Designing an antibody Fv against ADP-ribose pyrophosphatase

The target is ADP-ribose pyrophosphatase: MRRSPSLAVDIIILIGNKLVLIKRENEPFKDCFAIPGGFVEYGETVETAAIREAKEETGLDVKNLSFFRVYSDPDRDPRGHTISIVFNGEGKGIPKAGDDARELYLFDLDKIPDNLAFDHNKIIQDFFEKYKVG

The starting Fv, numbered sequentially along each chain: VH: QVQLVQSGAEVKKPGSSVKVSCKASGYTFTKLIVHWVRQAPGQGLEWMGVIWNPLRYTDYNQRFKGRVTITADESTSTAYMELSSLRSEDTAVYYCARRYNPDHELGYWGQGTLVTVSS VL: DIVMTQTPLSLSVTPGQPASISCRSSRSYVDDYGNDLPHWYLQKPGQSPQLLIYKGPPNNIGVPDRFSGSGSGTDFTLKISRVEAEDVGVYYCSQRDNSAYTFGQGTKLEIK

Folding the sequences together gives this model.
Amino acid sequence: MRRSPSLAVDIIILIGNKLVLIKRENEPFKDCFAIPGGFVEYGETVETAAIREAKEETGLDVKNLSFFRVYSDPDRDPRGHTISIVFNGEGKGIPKAGDDARELYLFDLDKIPDNLAFDHNKIIQDFFEKYKVG
Amino acid sequence: QVQLVQSGAEVKKPGSSVKVSCKASGYTFTKLIVHWVRQAPGQGLEWMGVIWNPLRYTDYNQRFKGRVTITADESTSTAYMELSSLRSEDTAVYYCARRYNPDHELGYWGQGTLVTVSS
Amino acid sequence: DIVMTQTPLSLSVTPGQPASISCRSSRSYVDDYGNDLPHWYLQKPGQSPQLLIYKGPPNNIGVPDRFSGSGSGTDFTLKISRVEAEDVGVYYCSQRDNSAYTFGQGTKLEIK
Repeated sequence: MRRSPSLAVDIIILIGNKLVLIKRENEPFKDCFAIPGGFVEYGETVETAAIREAKEETGLDVKNLSFFRVYSDPDRDPRGHTISIVFNGEGKGIPKAGDDARELYLFDLDKIPDNLAFDHNKIIQDFFEKYKVG
Repeated sequence: QVQLVQSGAEVKKPGSSVKVSCKASGYTFTKLIVHWVRQAPGQGLEWMGVIWNPLRYTDYNQRFKGRVTITADESTSTAYMELSSLRSEDTAVYYCARRYNPDHELGYWGQGTLVTVSS
Repeated sequence: DIVMTQTPLSLSVTPGQPASISCRSSRSYVDDYGNDLPHWYLQKPGQSPQLLIYKGPPNNIGVPDRFSGSGSGTDFTLKISRVEAEDVGVYYCSQRDNSAYTFGQGTKLEIK
């Protein structure tokens, strides 16, 4: 048996000019904000996982799903060696928090909180640097 | 070669505090992620907590919550464990440890620091 | 609370003979992908604990082939096919939950 890192997806979801974040309900990073996401299930593509996790955690359908970047630092997740494949897209529908989220928030892009889980501060900063100011 | 070097043995009175240091050295130790484990005389290993400094994350064994504070100083590659309100039951060897690589097993251990709590 | 229970707590073995140490967890130990066995540690007399890897990464950190691990669910076993004098010490099984570790109470291995 060959051991491998876990695979996760995270989805940078925008509704207009607002970023969708969840507030984590459980450890690790309880009460911190996070990009919606989760582990890839056996037998699904990473794109399917991204759409599924976005719906499960936020209630939103994601349109124009686009790959952004892979985040693979072995120490980015205290739960274990986890690679995140990050997507971005446009959120459609009425947001509502999923089962493992305490609350769901929409933030103006100039008011993103500092207390983000995992490496999500870096992910969001990298995204806006690439797509907002050259 | 990776090394975790701890501060020397200490003798403390009940009710006081102790602060044990753990300096990481070796190749690139830019990520200060340090676990603390103690072992009372003749007893087994007991996990106390961890600092995951790059993520600004700490986690503690609830048995010690309120008495243990784990901190880090990246400029000196040193982690610290402070245990307050010491009791005779806190007499133990205190180890710092780090995972071997991304596999999350504790592969690197300090030499241990004996803390004796006596009146 | 997760409890790791080891049996036996003490073991006396003639050199060259096999040894077996059992570890039972109070809850199932499987990650989201069905991986991970308990980790095993050896503490030789007067020394710090050392990681003793028998399967999965990083089980290739120089552990002799005579050490092997097996099990599933909540029941796990460490086997030493031929005990040597250098194997003396206390063996601990360990389970990880996120960043936290739980250790068994230890099994002392002695040479007859």

All structures and binding outcomes here are computed predictions, untested by experiment.

1. Problem: VH Ile33 rests against target Asp75, and VH Tyr57 against target Pro28, Phe29 and Pro78. Say whether VH Ile33Tyr + Tyr57Ile raises predicted binding. Solution: It doesn't; it lowers it sharply, and the starting design remains the parent. The variant cannot be reliably placed on the target. Crowding at 33 or the loss of a broad ring at 57 could be responsible.

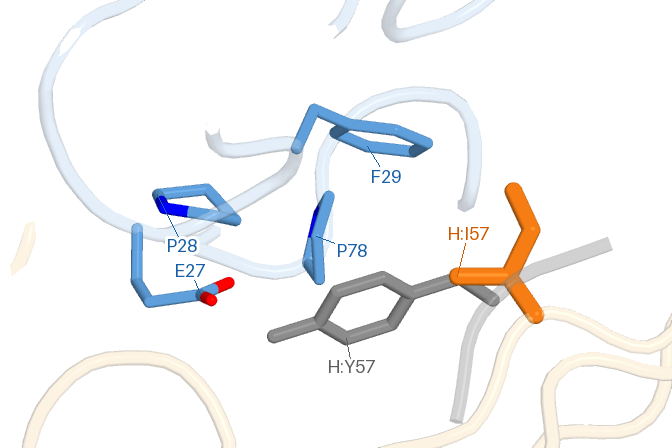
VH Tyr57Ile, overlaid on the parent's pose, by target Glu27, Pro28, Phe29 and Pro78, with the old side chain gray, the new one orange and target residues blue. These views use one predicted model apiece and draw its polar contacts as dashes; the text goes by what most predictions agree on, which may be fewer bonds.

2. Problem: VH Trp52 hydrogen-bonds to the target's Asp75 backbone and leans on Pro78, which VH Tyr57 also covers. Tell me whether VH Trp52Leu + Tyr57Ile affects modelled binding. Solution: It seems to: predicted binding weakens greatly, so the parent stays. Again no dependable pose emerges. Aromatic faces pack well against proline, and removing both probably leaves target Pro78 poorly covered.

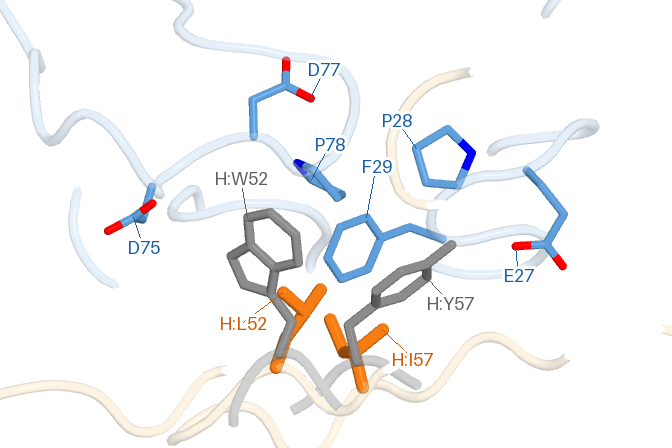
VH Trp52Leu + Tyr57Ile, overlaid on the parent's pose, near target Pro28, Phe29, Asp75 and Pro78.

3. Problem: VH Asp103 only grazes target Arg3, as VL Ser99 does target Pro78. Does VH Asp103Leu + VL Ser99Arg improve predicted binding, or is it a liability? Solution: It's a severe predicted liability and is dropped. The model finds no convincing pose, which such faint original contacts hardly explain. Removing a negative charge and adding a positive one may suit this arginine-rich surface badly.

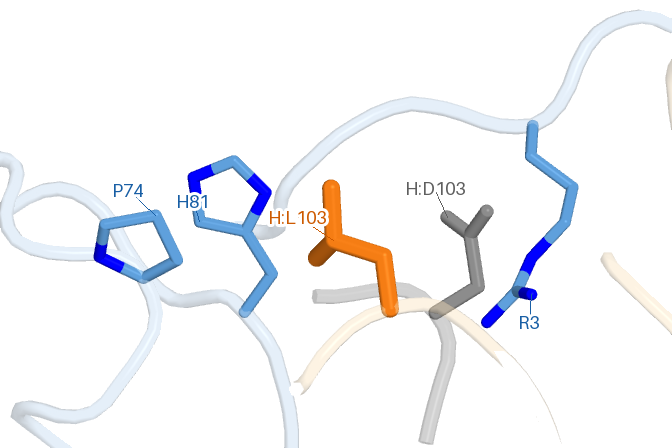
VH Asp103Leu with target Arg3, Pro74 and His81.

4. Problem: VH Asn101 has no lasting target contact, while VL Asp32 lies against target Phe39. Weaker or stronger in the model: the binder with VH Asn101His + VL Asp32Arg? Solution: Stronger, as predicted, and this becomes the parent. VH His101 meets target His81, and VL Arg32 lies against and hydrogen-bonds to target Ser6. VH Arg99 and Asp103 gain hydrogen bonds to the target backbone at Pro78 and His81, respectively. The larger side chains plausibly bridge gaps, though neither swap can take sole credit.

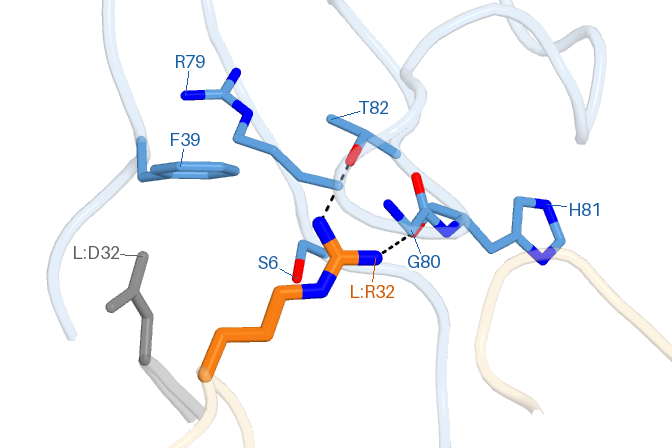
VL Asp32Arg among target Ser6, Phe39 and His81.

5. Problem: VH Pro54 makes no consistent contact; VL Tyr33 now touches target Arg3 and hydrogen-bonds to the Ser4 backbone. Say whether VH Pro54His + VL Tyr33Phe raises predicted binding. Solution: It does, and both swaps carry forward. VL Phe33 only brushes the target, but VH His54 hydrogen-bonds to the target's Asp75 backbone. VH Trp52 gives up that bond and packs against target Asp75 and Asp77. Histidine offers a donor that proline lacks, which may help, but salt bridges to target Asp75 and Arg3 also disappear, so contacts explain the gain only partly.

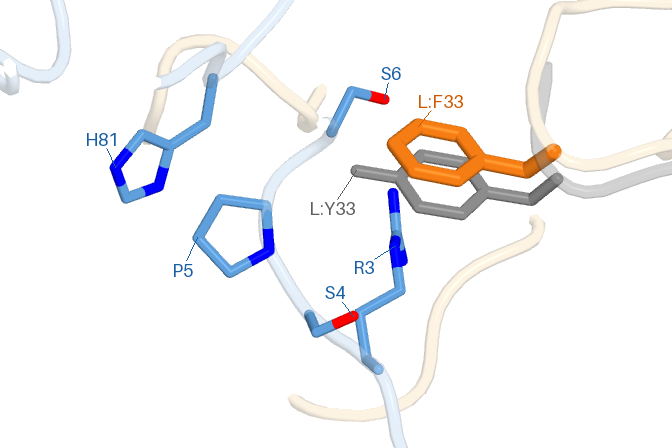
VL Tyr33Phe beside target Arg3, Ser4 and Ser6.

6. Problem: VH Trp52 covers target Asp75, Asp77 and Pro78. VH Asp103 nestles against target Gly80 and His81, hydrogen-bonding to the His81 backbone and, through its own backbone, to Arg3. Tell me whether VH Trp52Phe + Asp103Tyr affects modelled binding. Solution: It seems to: predicted binding weakens, and the parent stands. The pose shifts, with Phe52 touching only target Pro78 and Tyr103 keeping only its backbone bond to Arg3. Tyrosine may be too bulky for the spot aspartate occupies.

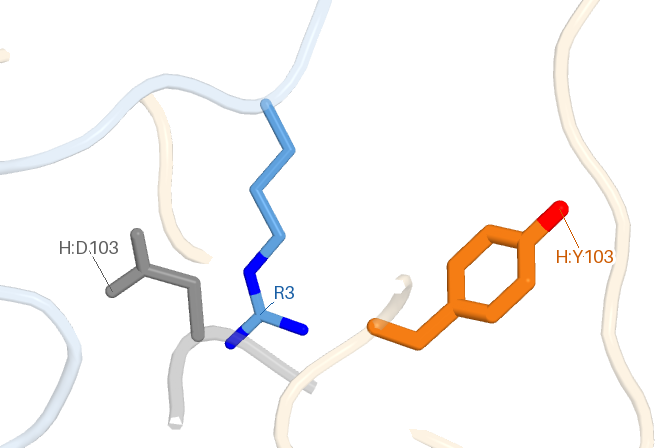
VH Asp103Tyr near target Arg3, with the parent overlaid on the variant's pose.

7. Problem: VL Tyr54, in the framework, hydrogen-bonds to target Arg3, which VL Pro57 also touches. Does VL Tyr54Pro + Pro57Asp improve predicted binding, or is it a liability? Solution: Neither; it's about neutral in the model, and the parent is kept. Neither new residue holds a target contact, suggesting that these links to the target's N-terminal end contribute little.

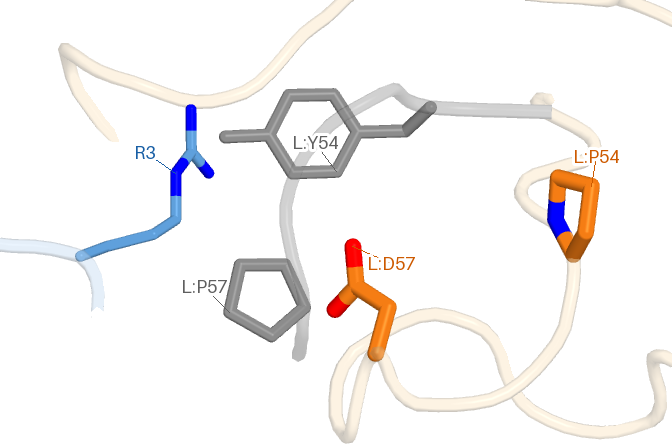
VL Tyr54Pro + Pro57Asp near target Arg3.

8. Problem: VH Tyr57 now hydrogen-bonds to target Glu27 besides covering Pro28, Phe29 and Pro78. VL Arg32 reaches target Ser6, Phe39 and the His81 backbone. Weaker or stronger in the model: the binder with VH Tyr57Val + VL Arg32Thr? Solution: Far weaker, by prediction, so neither swap stays. No reliable pose is found. These short, branched side chains probably cannot span the same distances, though their separate effects are unknown.

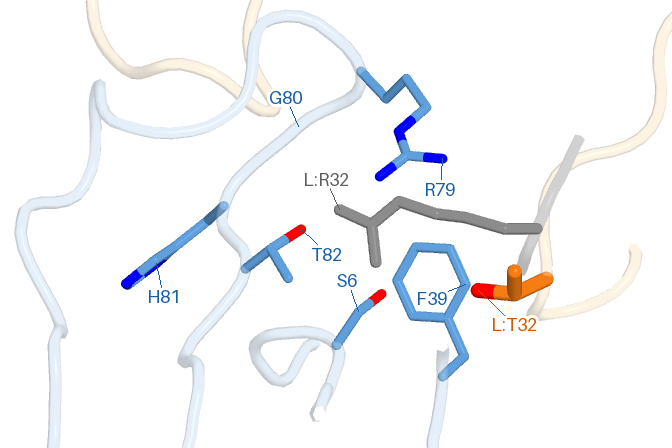
VL Arg32Thr among target Ser6, Phe39 and His81.

9. Problem: VH Leu55 sits among target Phe29, Arg76, Pro78 and Phe118, while VH Asp103 engages target Arg3, Gly80 and His81. Say whether VH Leu55Met + Asp103Ala raises predicted binding. Solution: It doesn't; it lowers it steeply, and the parent holds. Met55 keeps leucine's partners, but Ala103 retains only the backbone bond to target Arg3. VL Arg32 also loses its bond to target Ser6, and VL Arg96 comes near the like-charged Arg3. The missing carboxylate is the likelier cause, suggesting that small size alone is insufficient at 103.

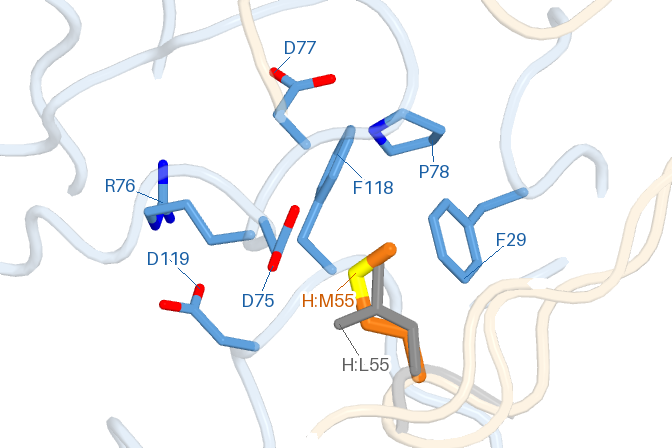
VH Leu55Met among target Phe29, Arg76, Pro78 and Phe118.

10. Problem: VH Trp52 lies across target Asp75, Asp77 and Pro78, and VL Tyr54 hydrogen-bonds to target Arg3. Tell me whether VH Trp52Tyr + VL Tyr54Thr affects modelled binding. Solution: It doesn't appear to, so the parent continues. VH Tyr52 touches only target Pro78, and VL Thr54 has no stable contact. An aromatic ring on that proline may be enough, and the VL Tyr54 bond again looks dispensable.

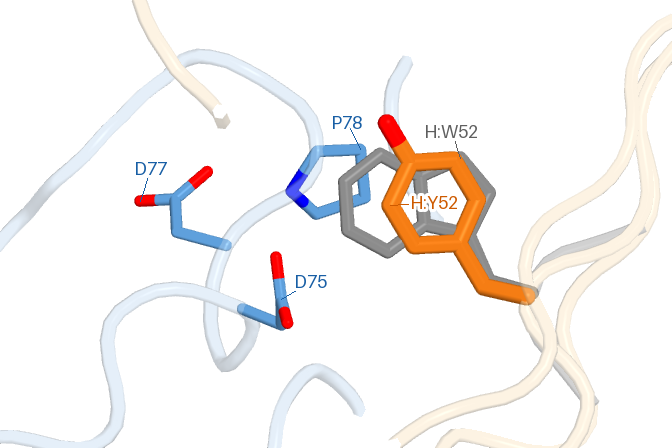
VH Trp52Tyr beside target Asp75, Asp77 and Pro78.

11. Problem: VL Asn98 touches target Arg79 and hydrogen-bonds to the Glu27 backbone, while VL Ser99 just skims target Pro78. Does VL Asn98Gln + Ser99Val improve predicted binding, or is it a liability? Solution: It improves predicted binding, giving a new parent. Gln98 stays on target Arg79 without the Glu27 bond, and Val99 settles against Pro78. VH Trp52 lets go of target Asp75 and Asp77. Added nonpolar packing on the proline plausibly outweighs these losses, although valine is not tested alone.

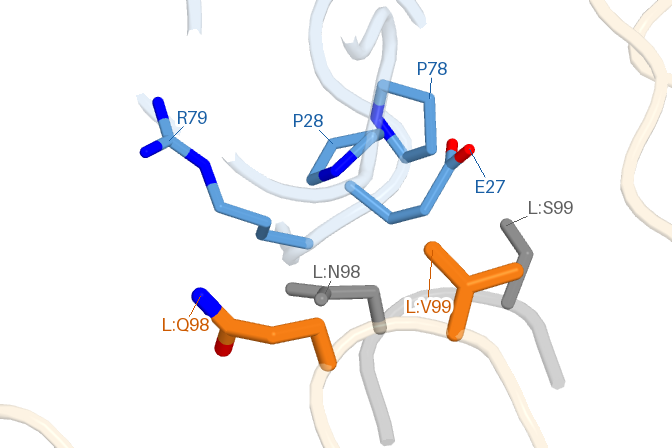
VL Asn98Gln + Ser99Val near target Glu27, Pro28, Pro78 and Arg79.

12. Problem: VH Asp103 now forms a salt bridge with target Arg3 alongside its Gly80 and His81 contacts; VL Asn35 has no regular partner. Weaker or stronger in the model: the binder with VH Asp103Tyr + VL Asn35Asp? Solution: Predicted weaker, so the parent is retained. The pose moves, VH Tyr103 keeps just a backbone bond to target Arg3, and VL Asp35 scarcely reaches that arginine. VH Pro102 slips off target Pro74 and Asp75. A marginal acid elsewhere apparently cannot replace the well-seated one at 103.

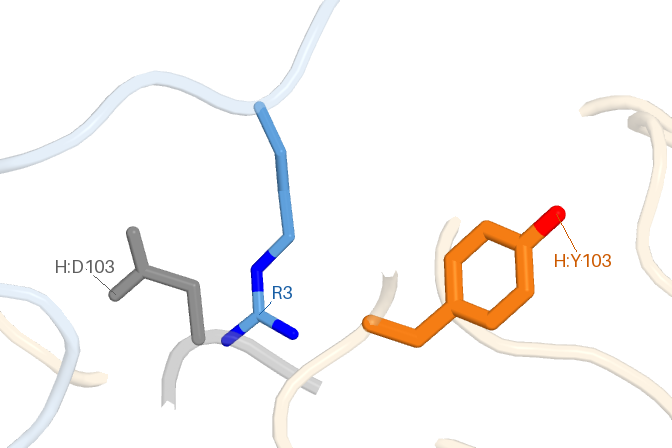
VH Asp103Tyr near target Arg3, with the parent superposed on the variant's pose.

13. Problem: In this parent, VH Trp52 touches only target Pro78, and VH Asp103 holds target Arg3, Gly80 and His81. Say whether VH Trp52Phe + Asp103Tyr raises predicted binding here. Solution: It doesn't; it lowers it, and the parent is unchanged. Phe52 preserves the proline contact. Tyr103 lies against target Arg3 and keeps a backbone bond to it, but loses the salt bridge and leaves Gly80 and His81 to VH His104. This points to position 103 as the likelier source of the loss.

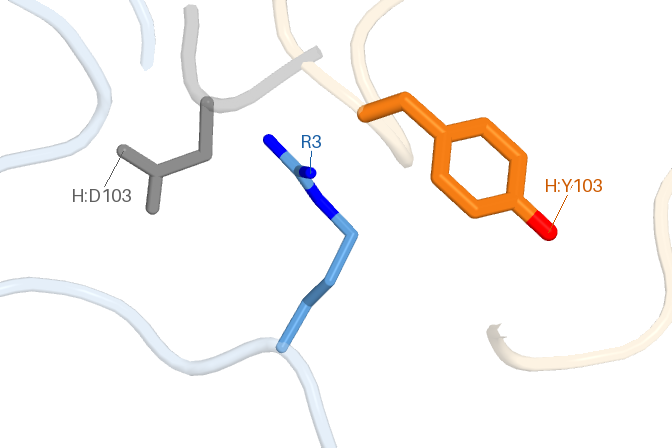
VH Asp103Tyr and target Arg3, with the parent laid over the variant's pose.

14. Problem: VH Pro102 fits against target Pro74, Asp75, Gly80 and His81, while VL Asn35 remains unengaged. Tell me whether VH Pro102Leu + VL Asn35Asp affects modelled binding. Solution: It seems to: predicted binding weakens drastically, and both swaps are discarded. VL Asp35 and Asp31 gain salt bridges to target Arg3, but VH Leu102 keeps only Gly80 and His81. VH Asp103 stops packing there, and VH Arg99 loses its bond to the target's Pro78 backbone. Proline's rigid ring probably shapes CDR-H3 so that its neighbours fit too.

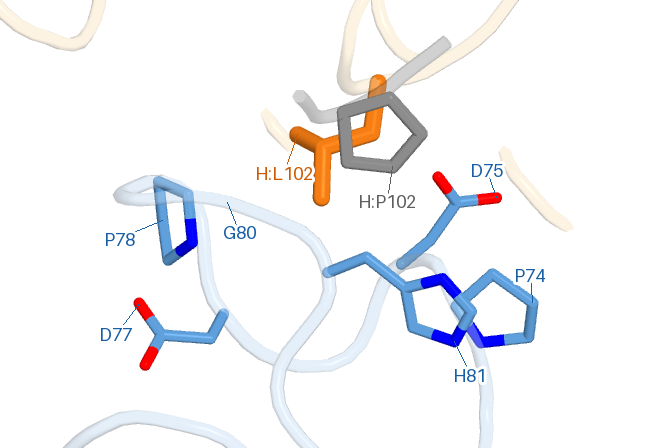
VH Pro102Leu among target Pro74, Asp75, Gly80 and His81.

15. Problem: VH His54 rests on target Asp75 and hydrogen-bonds to its backbone; VL Arg96 hydrogen-bonds to the target's Arg79 backbone. Does VH His54Asn + VL Arg96Trp improve predicted binding, or is it a liability? Solution: It's a major predicted liability, so the parent remains. VH Asn54 keeps the bond without the packing, VL Trp96 merely brushes target Pro78 and Arg79, and VH Arg99 moves from target Pro78 to Pro74 and Asp75. A stiff indole may be unable to reach the backbone as arginine does, though the smaller residue at 54 could contribute.

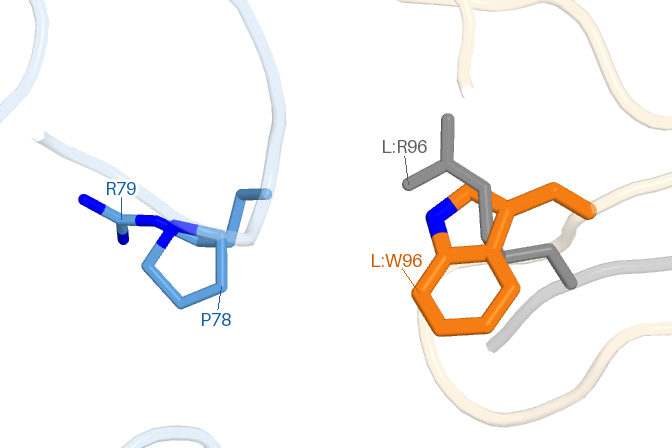
VL Arg96Trp beside target Pro78 and Arg79.

16. Problem: VH Ile33 touches target Asp75, and VL Arg96 bonds to the target's Arg79 backbone. Weaker or stronger in the model: the binder with VH Ile33Leu + VL Arg96Thr? Solution: Much weaker, by prediction, and the swaps are set aside. VH Leu33 still meets target Asp75, but VL Thr96 loses steady contact. VH Tyr57 also loses its bond to target Glu27, and VH Pro102 leaves Pro74 and Asp75. As with tryptophan, the likely problem at 96 is the missing long hydrogen-bond donor.

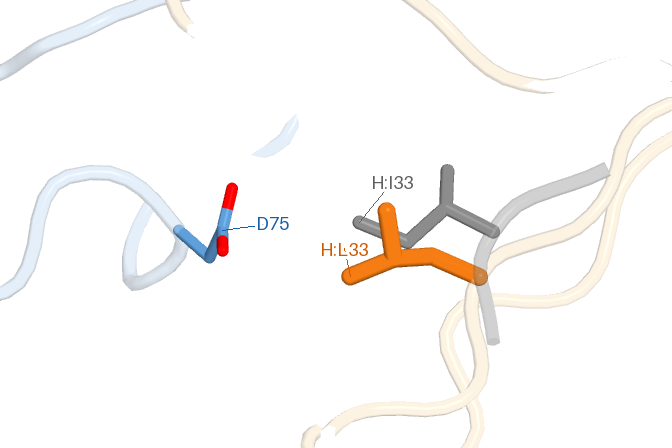
VH Ile33Leu beside target Asp75.

The best design is variant 11, which carries VH Pro54His + Asn101His and VL Asp32Arg + Tyr33Phe + Asn98Gln + Ser99Val. Its modelled interface is confident, and it is predicted to bind far better than the start.

Final sequence: VH: QVQLVQSGAEVKKPGSSVKVSCKASGYTFTKLIVHWVRQAPGQGLEWMGVIWNHLRYTDYNQRFKGRVTITADESTSTAYMELSSLRSEDTAVYYCARRYHPDHELGYWGQGTLVTVSS VL: DIVMTQTPLSLSVTPGQPASISCRSSRSYVDRFGNDLPHWYLQKPGQSPQLLIYKGPPNNIGVPDRFSGSGSGTDFTLKISRVEAEDVGVYYCSQRDQVAYTFGQGTKLEIK

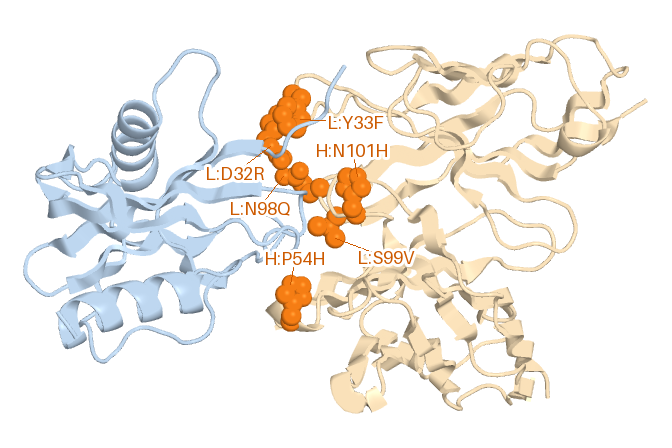
The final complex, with the target pale blue, the binder pale orange and side chains that differ from the start as orange spheres.

The predictions favor a binder that grips the target loop from Asp73 to His81, although paired swaps make each position's role an inference. Around target Pro78, they favor an aromatic at VH 52, tyrosine at VH 57, leucine at VH 55 reaching Phe29 and Phe118, and a small nonpolar valine at VL 99. The loop's backbone takes hydrogen bonds from VH His54, VH Arg99 and VL Arg96. In CDR-H3, the models prefer rigid Pro102 followed by Asp103, which fits against target Gly80 and His81 and pairs with Arg3. At the edges, VL Arg32 reaches target Ser6 and VH Lys31 pairs with target Asp73.

The predictions argue against branched aliphatic residues at VH 57 and against replacing VH Pro102, VH Asp103 or VL Arg96. VL Tyr54 looks expendable, and extra salt bridges to target Arg3 do not appear to make up for a poorer fit on the central loop.